# Minibinder edits against a DUF721 domain-containing protein

The target is a DUF721 domain-containing protein from Candidatus Cloacimonadota.

Target sequence: MSLKPIDNNLKELISRIGGERYHRFINVFMAWKSVVGELMAERSYPIRLDKNTLFVGVQNSAWMQELMLLKPDIIQKYKEKHNEELSDIVFLITSTRKRR

Starting binder: SAEEERVSDELVKAFEDADADAAASAIRQLVKIMEHPRLFAKSLLQIVEDAGKPSWRGIKRAVKEVMRENGFAVVDFN

Predicted starting complex, target first:
């Protein structure tokens, strides 16, 4: 039995339009829940990856403070568990809508 | 799927031709059938924002429009 990452078709399409540099954002986006856990993933989401800086939208300042305390752990987990090296994470207050 | 592949080809062609109407049509179809439509749309937005091509200005507008139609958050980094 094998699990096929559905993001392979997305990565191929994105590569044809913008190139492979955007695969990192796809990887980072898909791993967010496993890195920060269900509770935080319901209240935040990656917005954009610019070089090694990840921009993350957060529902409110209380959850932003929680995530800021976790920032070093989040960066470490991306490196150790997902082979993605981030130099910083910038949190922004944004309105969040449910994904389909 | 064959439908997803066909519409993907249409989207790539729309980018090559800088055809905003074709791009909007393809994006709308893909967000209905792709498993991760928000991630797809956000990735497209990053591409058009980074490129900064005047010829893609219509496509950038179309990406944002489809995102708003589907309730995907749009953050302006320009």
């Amino acid at each position: 039995m094998s699990l096929k990452p559905i993001d392979n078709n997305l990565k191929e399409l994105i590569s044809r339009i913008g190139g492979e540099r955007y695969h990192r954002f796809i990887n980072v986006f898909m791993a967010w829940k496993s890195v920060v856990g269900e509770l935080m993933a319901e209240r935040s989401y990656p917005i954009r990856l610019d070089k090694n800086t990840l921009f993350v939208g957060v529902q409110n300042s209380a959850w932003m403070q929680e995530l800021m305390l976790l920032k070093p752990d989040i960066i470490q987990k991306y490196k150790e568990k997902h082979n993605e090296e981030l130099s910083d994470i910038v949190f922004l207050i944004t309105s969040t809508r449910k994904r389909r | 799927s064959a439908e997803e592949e066909r519409v993907s080809d249409e989207l790539v062609k729309a980018f090559e031709d800088a055809d905003a109407d074709a791009a909007a049509s393809a994006i709308r179809q893909l967000v209905k059938i792709m498993e991760h439509p928000r991630l797809f749309a956000k990735s497209l937005l990053q591409i058009v924002e980074d490129a900064g091509k005047p010829s893609w200005r219509g496509i950038k507008r179309a990406v944002k429009e489809v995102m708003r139609e589907n309730g995907f958050a749009v953050v302006d980094f320009n």

All structures and binding changes described here are computational predictions, not measurements.

## I47→W

Replacing I47, in the binder's third helix, with tryptophan is expected to hurt binding badly. In the parent, the isoleucine nestles against target I14, I17, G18 and Y22. With tryptophan there is no reliable pose to inspect, but a rigid indole is plausibly too large for this hollow. We keep the parent.

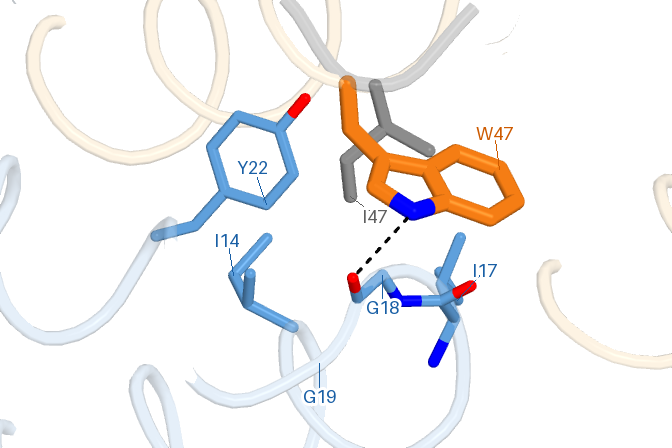
Binder I47→W beside target I14, I17, G18, G19 and Y22, with the old side chain gray, the new one orange and target residues blue. Dashes in these pictures mark polar contacts in a single prediction; some don't hold up in repeat predictions, and the text doesn't count them.

## H36→Q and S43→W

With H36→Q in a binder loop and S43→W in helix 3, the modelled interaction gets weaker. Q36 trades the histidine's contact with target M30 for a hydrogen bond to target D7. Where serine touched only target I14, W43 also reaches L10, I26 and F29. However, the pose shifts, and binder L39 comes away from target F25, I26 and M30. The tryptophan may gain its contacts by displacing its neighbour, though this pair alone cannot assign blame. Neither edit is kept.

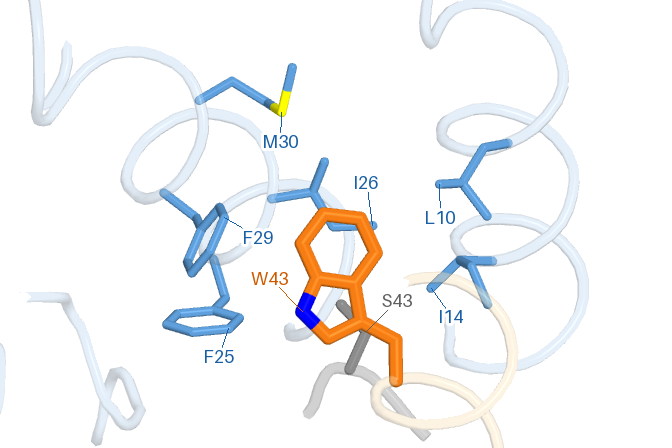
Binder S43→W with target L10, I14, F25, I26, F29 and M30.

## L39→N

For L39→N, in helix 3, the predicted effect is strongly negative. The leucine lies on a greasy patch formed by target L10, F25, I26, F29 and M30, and the variant cannot be placed with confidence. Burying an amide here would probably strip away its water without offering hydrogen-bond partners in return. The parent stands.

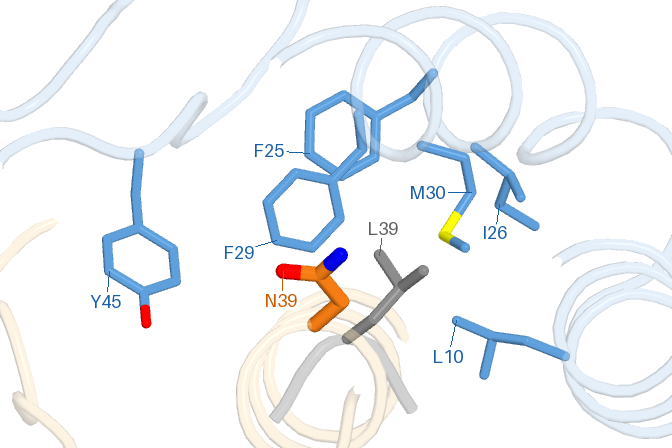
Binder L39→N with target L10, F25, I26, F29, M30 and Y45.

## D50→I

Changing binder D50, further along helix 3, to isoleucine is expected to reduce affinity. The aspartate forms salt bridges with target R21 and R48 and a hydrogen bond with Y22. Isoleucine still leans on Y22 but can make none of those polar interactions, and some packing by binder L39, K42 and V75 disappears too. This basic corner of the target seems to want a carboxylate, so D50 stays.

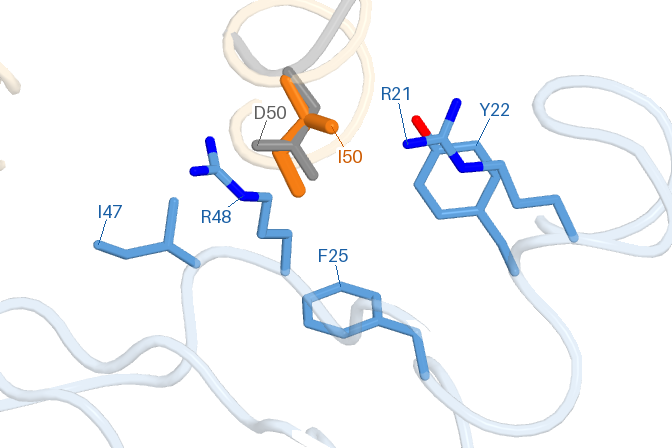
Binder D50→I with target R21, Y22, F25, I47 and R48, the old binder overlaid on the new pose.

## H36→Q

On its own, H36→Q leaves predicted binding essentially unchanged. Glutamine rests against target M30 as histidine does, and binder R38 picks up a contact with target R100. Since this edit is tolerated, the tryptophan at 43 is the likely source of the earlier pair's loss. The parent keeps its histidine.

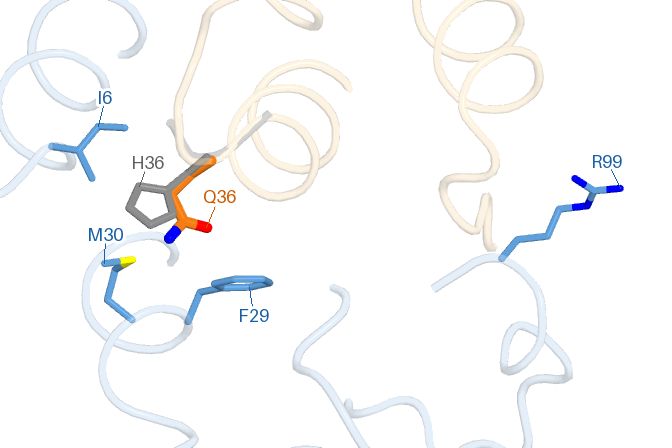
Binder H36→Q with target I6, F29, M30 and R99.

## L30→I and F77→I

Together, L30→I in helix 2 and F77→I near the binder's C-terminus are expected to hurt. Position 30 only grazes target L13 with either side chain. F77 covers target I47, R48, F55 and L92, and the smaller isoleucine no longer reaches L92. New contacts elsewhere, including a hydrogen bond from binder E4 to target N9, do not compensate. Losing the ring may be the cost, but a β-branched residue could also disturb helix 2. Both edits are dropped.

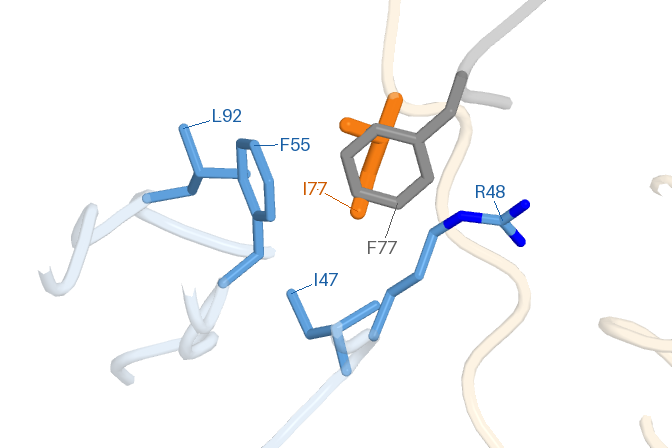
Binder F77→I with target I47, R48, F55 and L92.

## E49→Q

Swapping E49 in helix 3 for glutamine is expected to enhance affinity. The glutamate hardly engages target R48, whereas the glutamine hydrogen-bonds to it, and binder H36 gains a contact with target I6. Removing an acid beside an arginine is not an obvious gain, but binder D50 already pairs with that charge, and a neutral amide may sit more comfortably alongside. This design becomes the parent.

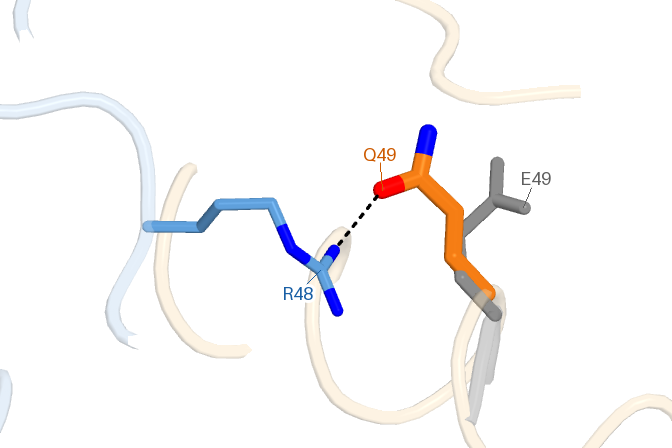
Binder E49→Q with target R48.

## S8→G and F40→Y

The modelled interaction gets much weaker with S8→G in helix 1 and F40→Y in helix 3. Both original residues pack against target L13. Glycine all but loses that contact, tyrosine retains only target L10, and binder H36 lets go of target I6. Uncovering L13 is a reasonable explanation. Glycine could also loosen its helix, and the tyrosine hydroxyl may be unwelcome among leucines, so the two edits cannot be separated. The parent is unchanged.

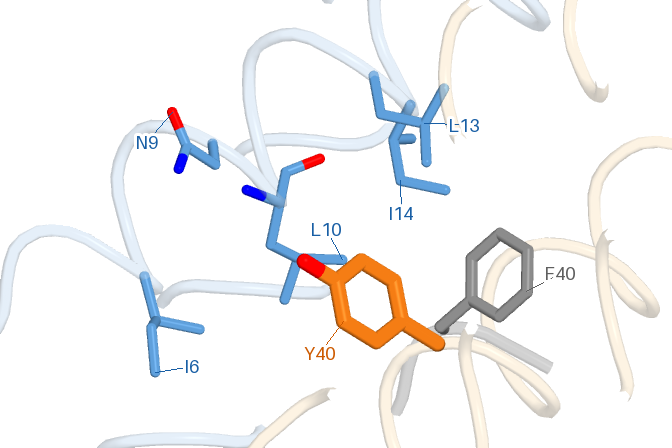
Binder F40→Y with target I6, N9, L10, L13 and I14.

## L39→A

Trimming binder L39 to alanine is expected to help. Of the leucine's partners, target L10, F25, I26, F29 and M30, alanine keeps only F29, which binder R38 now touches as well. Lost packing does not explain a gain. Perhaps leucine crowds the site, and a helix-friendly methyl group lets helix 3 settle. Taken with the asparagine result, this suggests that the position can be small provided it stays nonpolar. A39 is carried forward.

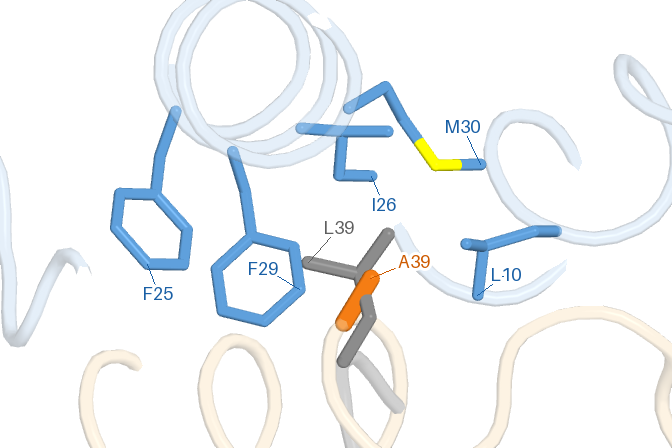
Binder L39→A with target L10, F25, I26, F29 and M30.

## L11→F

Putting phenylalanine in place of L11, in helix 1, is expected to reduce affinity sharply. The ring keeps the leucine's contact with target I17 and adds L13. Elsewhere, binder L44 loses target I14 and I17, binder Q46 loses target F25, and binder E35 comes close to the like-charged target D7. The extra bulk may wedge helix 3 out of its seat. We keep leucine.

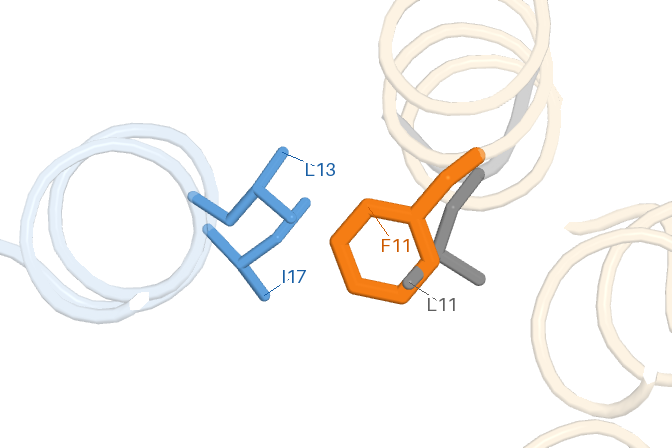
Binder L11→F with target L13 and I17.

## F15→W and I47→T

The predicted effect of combining F15→W in helix 1 with I47→T in helix 3 is severely negative. In the parent, both residues press on target I17, and binder I47 also meets target I14, G18 and Y22. The variant has no dependable pose. Tryptophan may overfill one site while threonine underfills the other and adds a hydroxyl, but either could be responsible. Neither is retained.

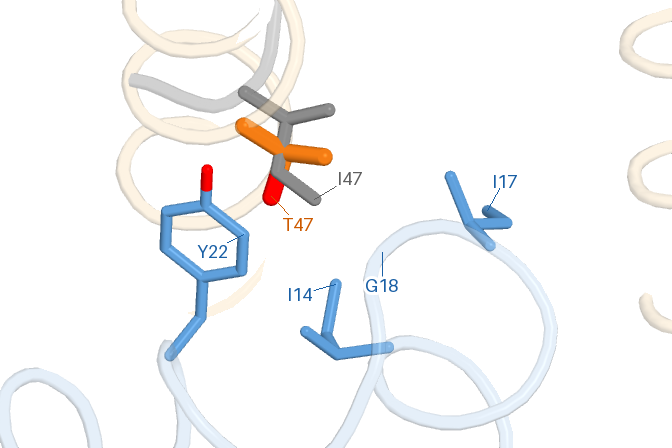
Binder I47→T with target I14, I17, G18 and Y22.

## V75→P

Proline in place of V75, in the binder's C-terminal loop, is expected to hurt. Both side chains contact I47 on a target strand, and the only contact lost is between binder Q46 and target F25. That explains little, although proline may restrict a backbone that needs to lie along the strand. Valine stays.

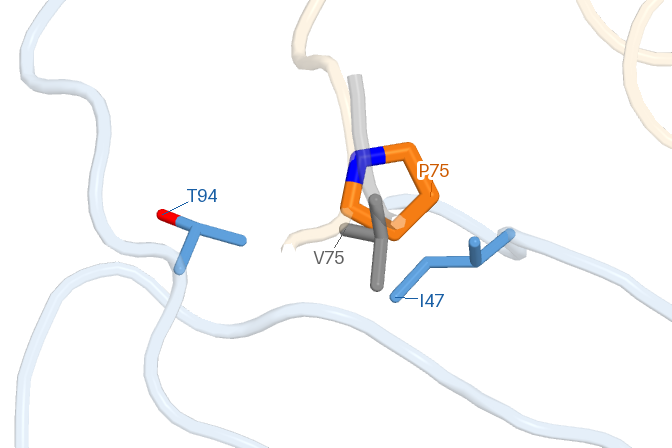
Binder V75→P with target I47 and T94.

## I47→M

When binder I47 becomes methionine, the modelled interaction gets far weaker. Methionine still reaches target I17, G18 and Y22 but misses I14. Binder L44 also loses target I14 and I17, and binder Q46 loses target F25, although binder S43 now touches it. Being hydrophobic is evidently not enough here: with the tryptophan result, this points to a need for isoleucine's compact, branched shape. The parent remains.

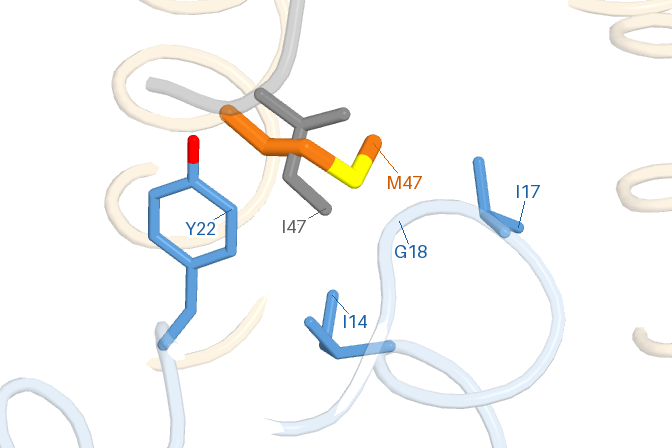
Binder I47→M with target I14, I17, G18 and Y22.

## K42→E and S43→T

The neighbouring helix 3 edits K42→E and S43→T are expected to enhance affinity substantially. In the parent, K42 lies against target F25 and F29. E42 keeps F25, packs against target Y45 and I47, and hydrogen-bonds to Y45, as binder R38 now does too. T43 extends the serine's contact with target I14 to Y22, F25 and I26, suggesting that an added methyl fills space without the disruption seen with tryptophan.

Binder L44 loses target I14 and binder Q49 loses its hydrogen bond to target R48, apparently at an affordable cost. The credit belongs to the pair, and both edits enter the new parent.

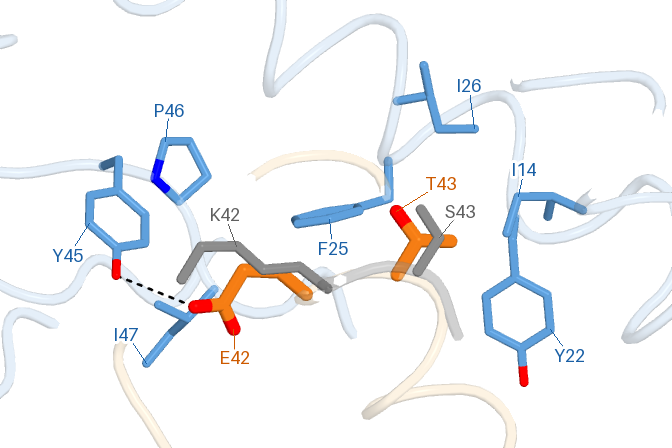
Binder K42→E and S43→T with target I14, Y22, F25, I26, Y45, P46 and I47.

## E42→Y

Exchanging binder E42 for tyrosine makes little difference to predicted affinity. Tyrosine reproduces the packing on target F25, Y45 and I47 and the hydrogen bond to Y45, while binder R38 and A73 lose their hydrogen bonds to that residue. A negative charge thus seems dispensable at 42, where reach and hydrogen bonding may matter more. The parent keeps E42.

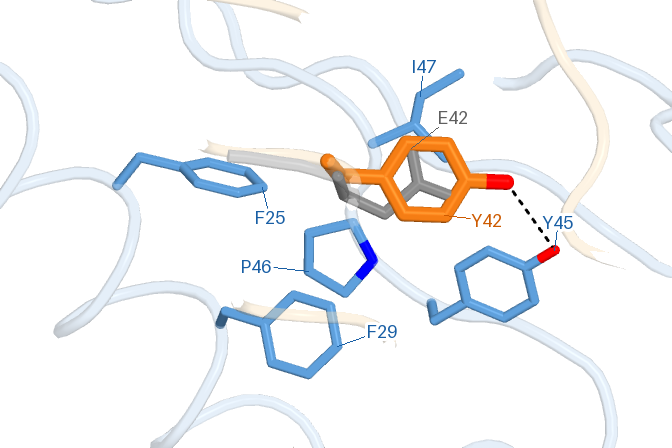
Binder E42→Y with target F25, F29, Y45, P46 and I47.

## F15→Y

For F15→Y in helix 1, the predicted effect is negative. Either ring packs against target I17, and the other changes are remote: binder E42 gains target F29 and binder A73 stops packing on target Y45. The contacts give no clear cause, though the hydroxyl may fit poorly in these nonpolar surroundings. Phenylalanine is retained.

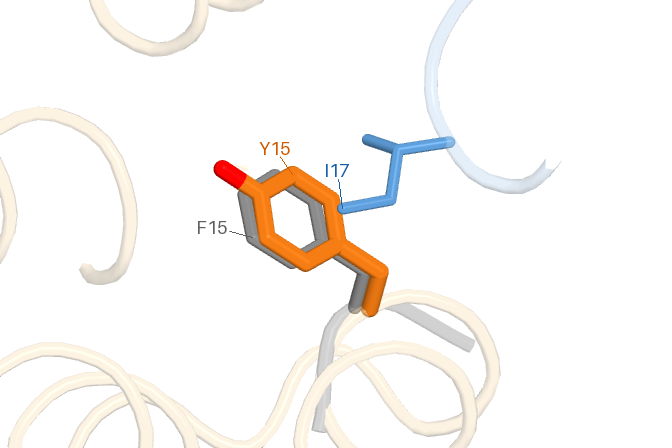
Binder F15→Y with target I17.

## D9→G

With D9→G in helix 1, modelled binding holds about steady. The aspartate's salt bridge to target R16 disappears, and glycine scarcely reaches the arginine. This ion pair probably contributes little, as is common where water competes for the charges. The edit is not adopted.

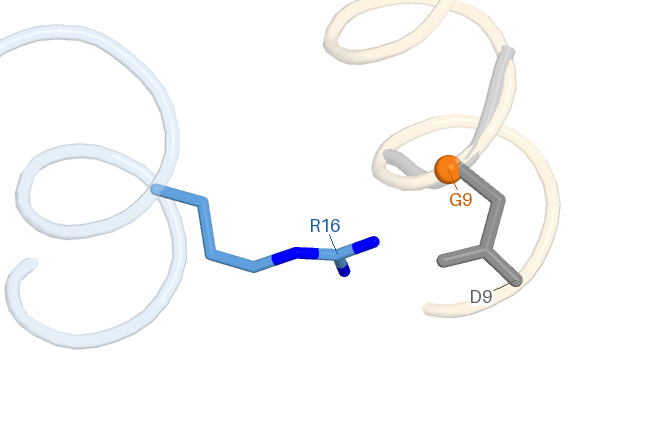
Binder D9→G with target R16.

## The resulting binder

The best design overall carries L39→A, K42→E, S43→T and E49→Q. It has a confidently modelled interface and is predicted to bind far better than the starting binder.

Final binder: SAEEERVSDELVKAFEDADADAAASAIRQLVKIMEHPRAFAETLLQIVQDAGKPSWRGIKRAVKEVMRENGFAVVDFN

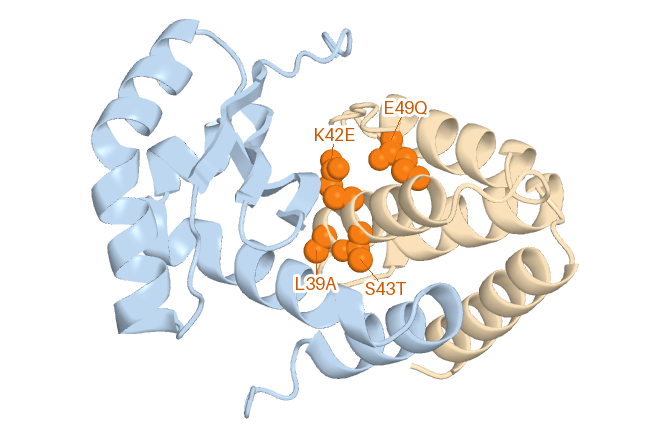
The whole final complex, with the target pale blue, the binder pale orange and side chains that differ from the start as orange spheres.

## What this target wants

The predictions favor a binder whose third helix fits closely against the target's hydrophobic helical face. Binder position 47 wants isoleucine against target I14, I17, G18 and Y22. Position 39 does best as alanine beside target F29. Threonine at 43 is favored together with a residue at 42, glutamate or tyrosine, that packs on and hydrogen-bonds to target Y45.

At the polar end of that helix, the predictions favor aspartate at binder 50, facing target R21, R48 and Y22. They prefer glutamine to glutamate at 49, although its hydrogen bond does not survive in the final complex. The D9 salt bridge and the histidine at 36 appear negotiable.

Around this core, binder L11 and F15 are best kept against target I17, and binder V75 against target I47. Binder S8 and F40 beside target L13, and F77 on the target's strands, are also worth keeping, though they were changed only in paired edits.

The predictions argue against tryptophan or methionine at 47, added bulk at 11, probably tryptophan at 43, asparagine at 39, tyrosine at 15, proline at 75 and a hydrophobic replacement for D50. On this surface, a snug fit appears to matter more than touching as many target residues as possible.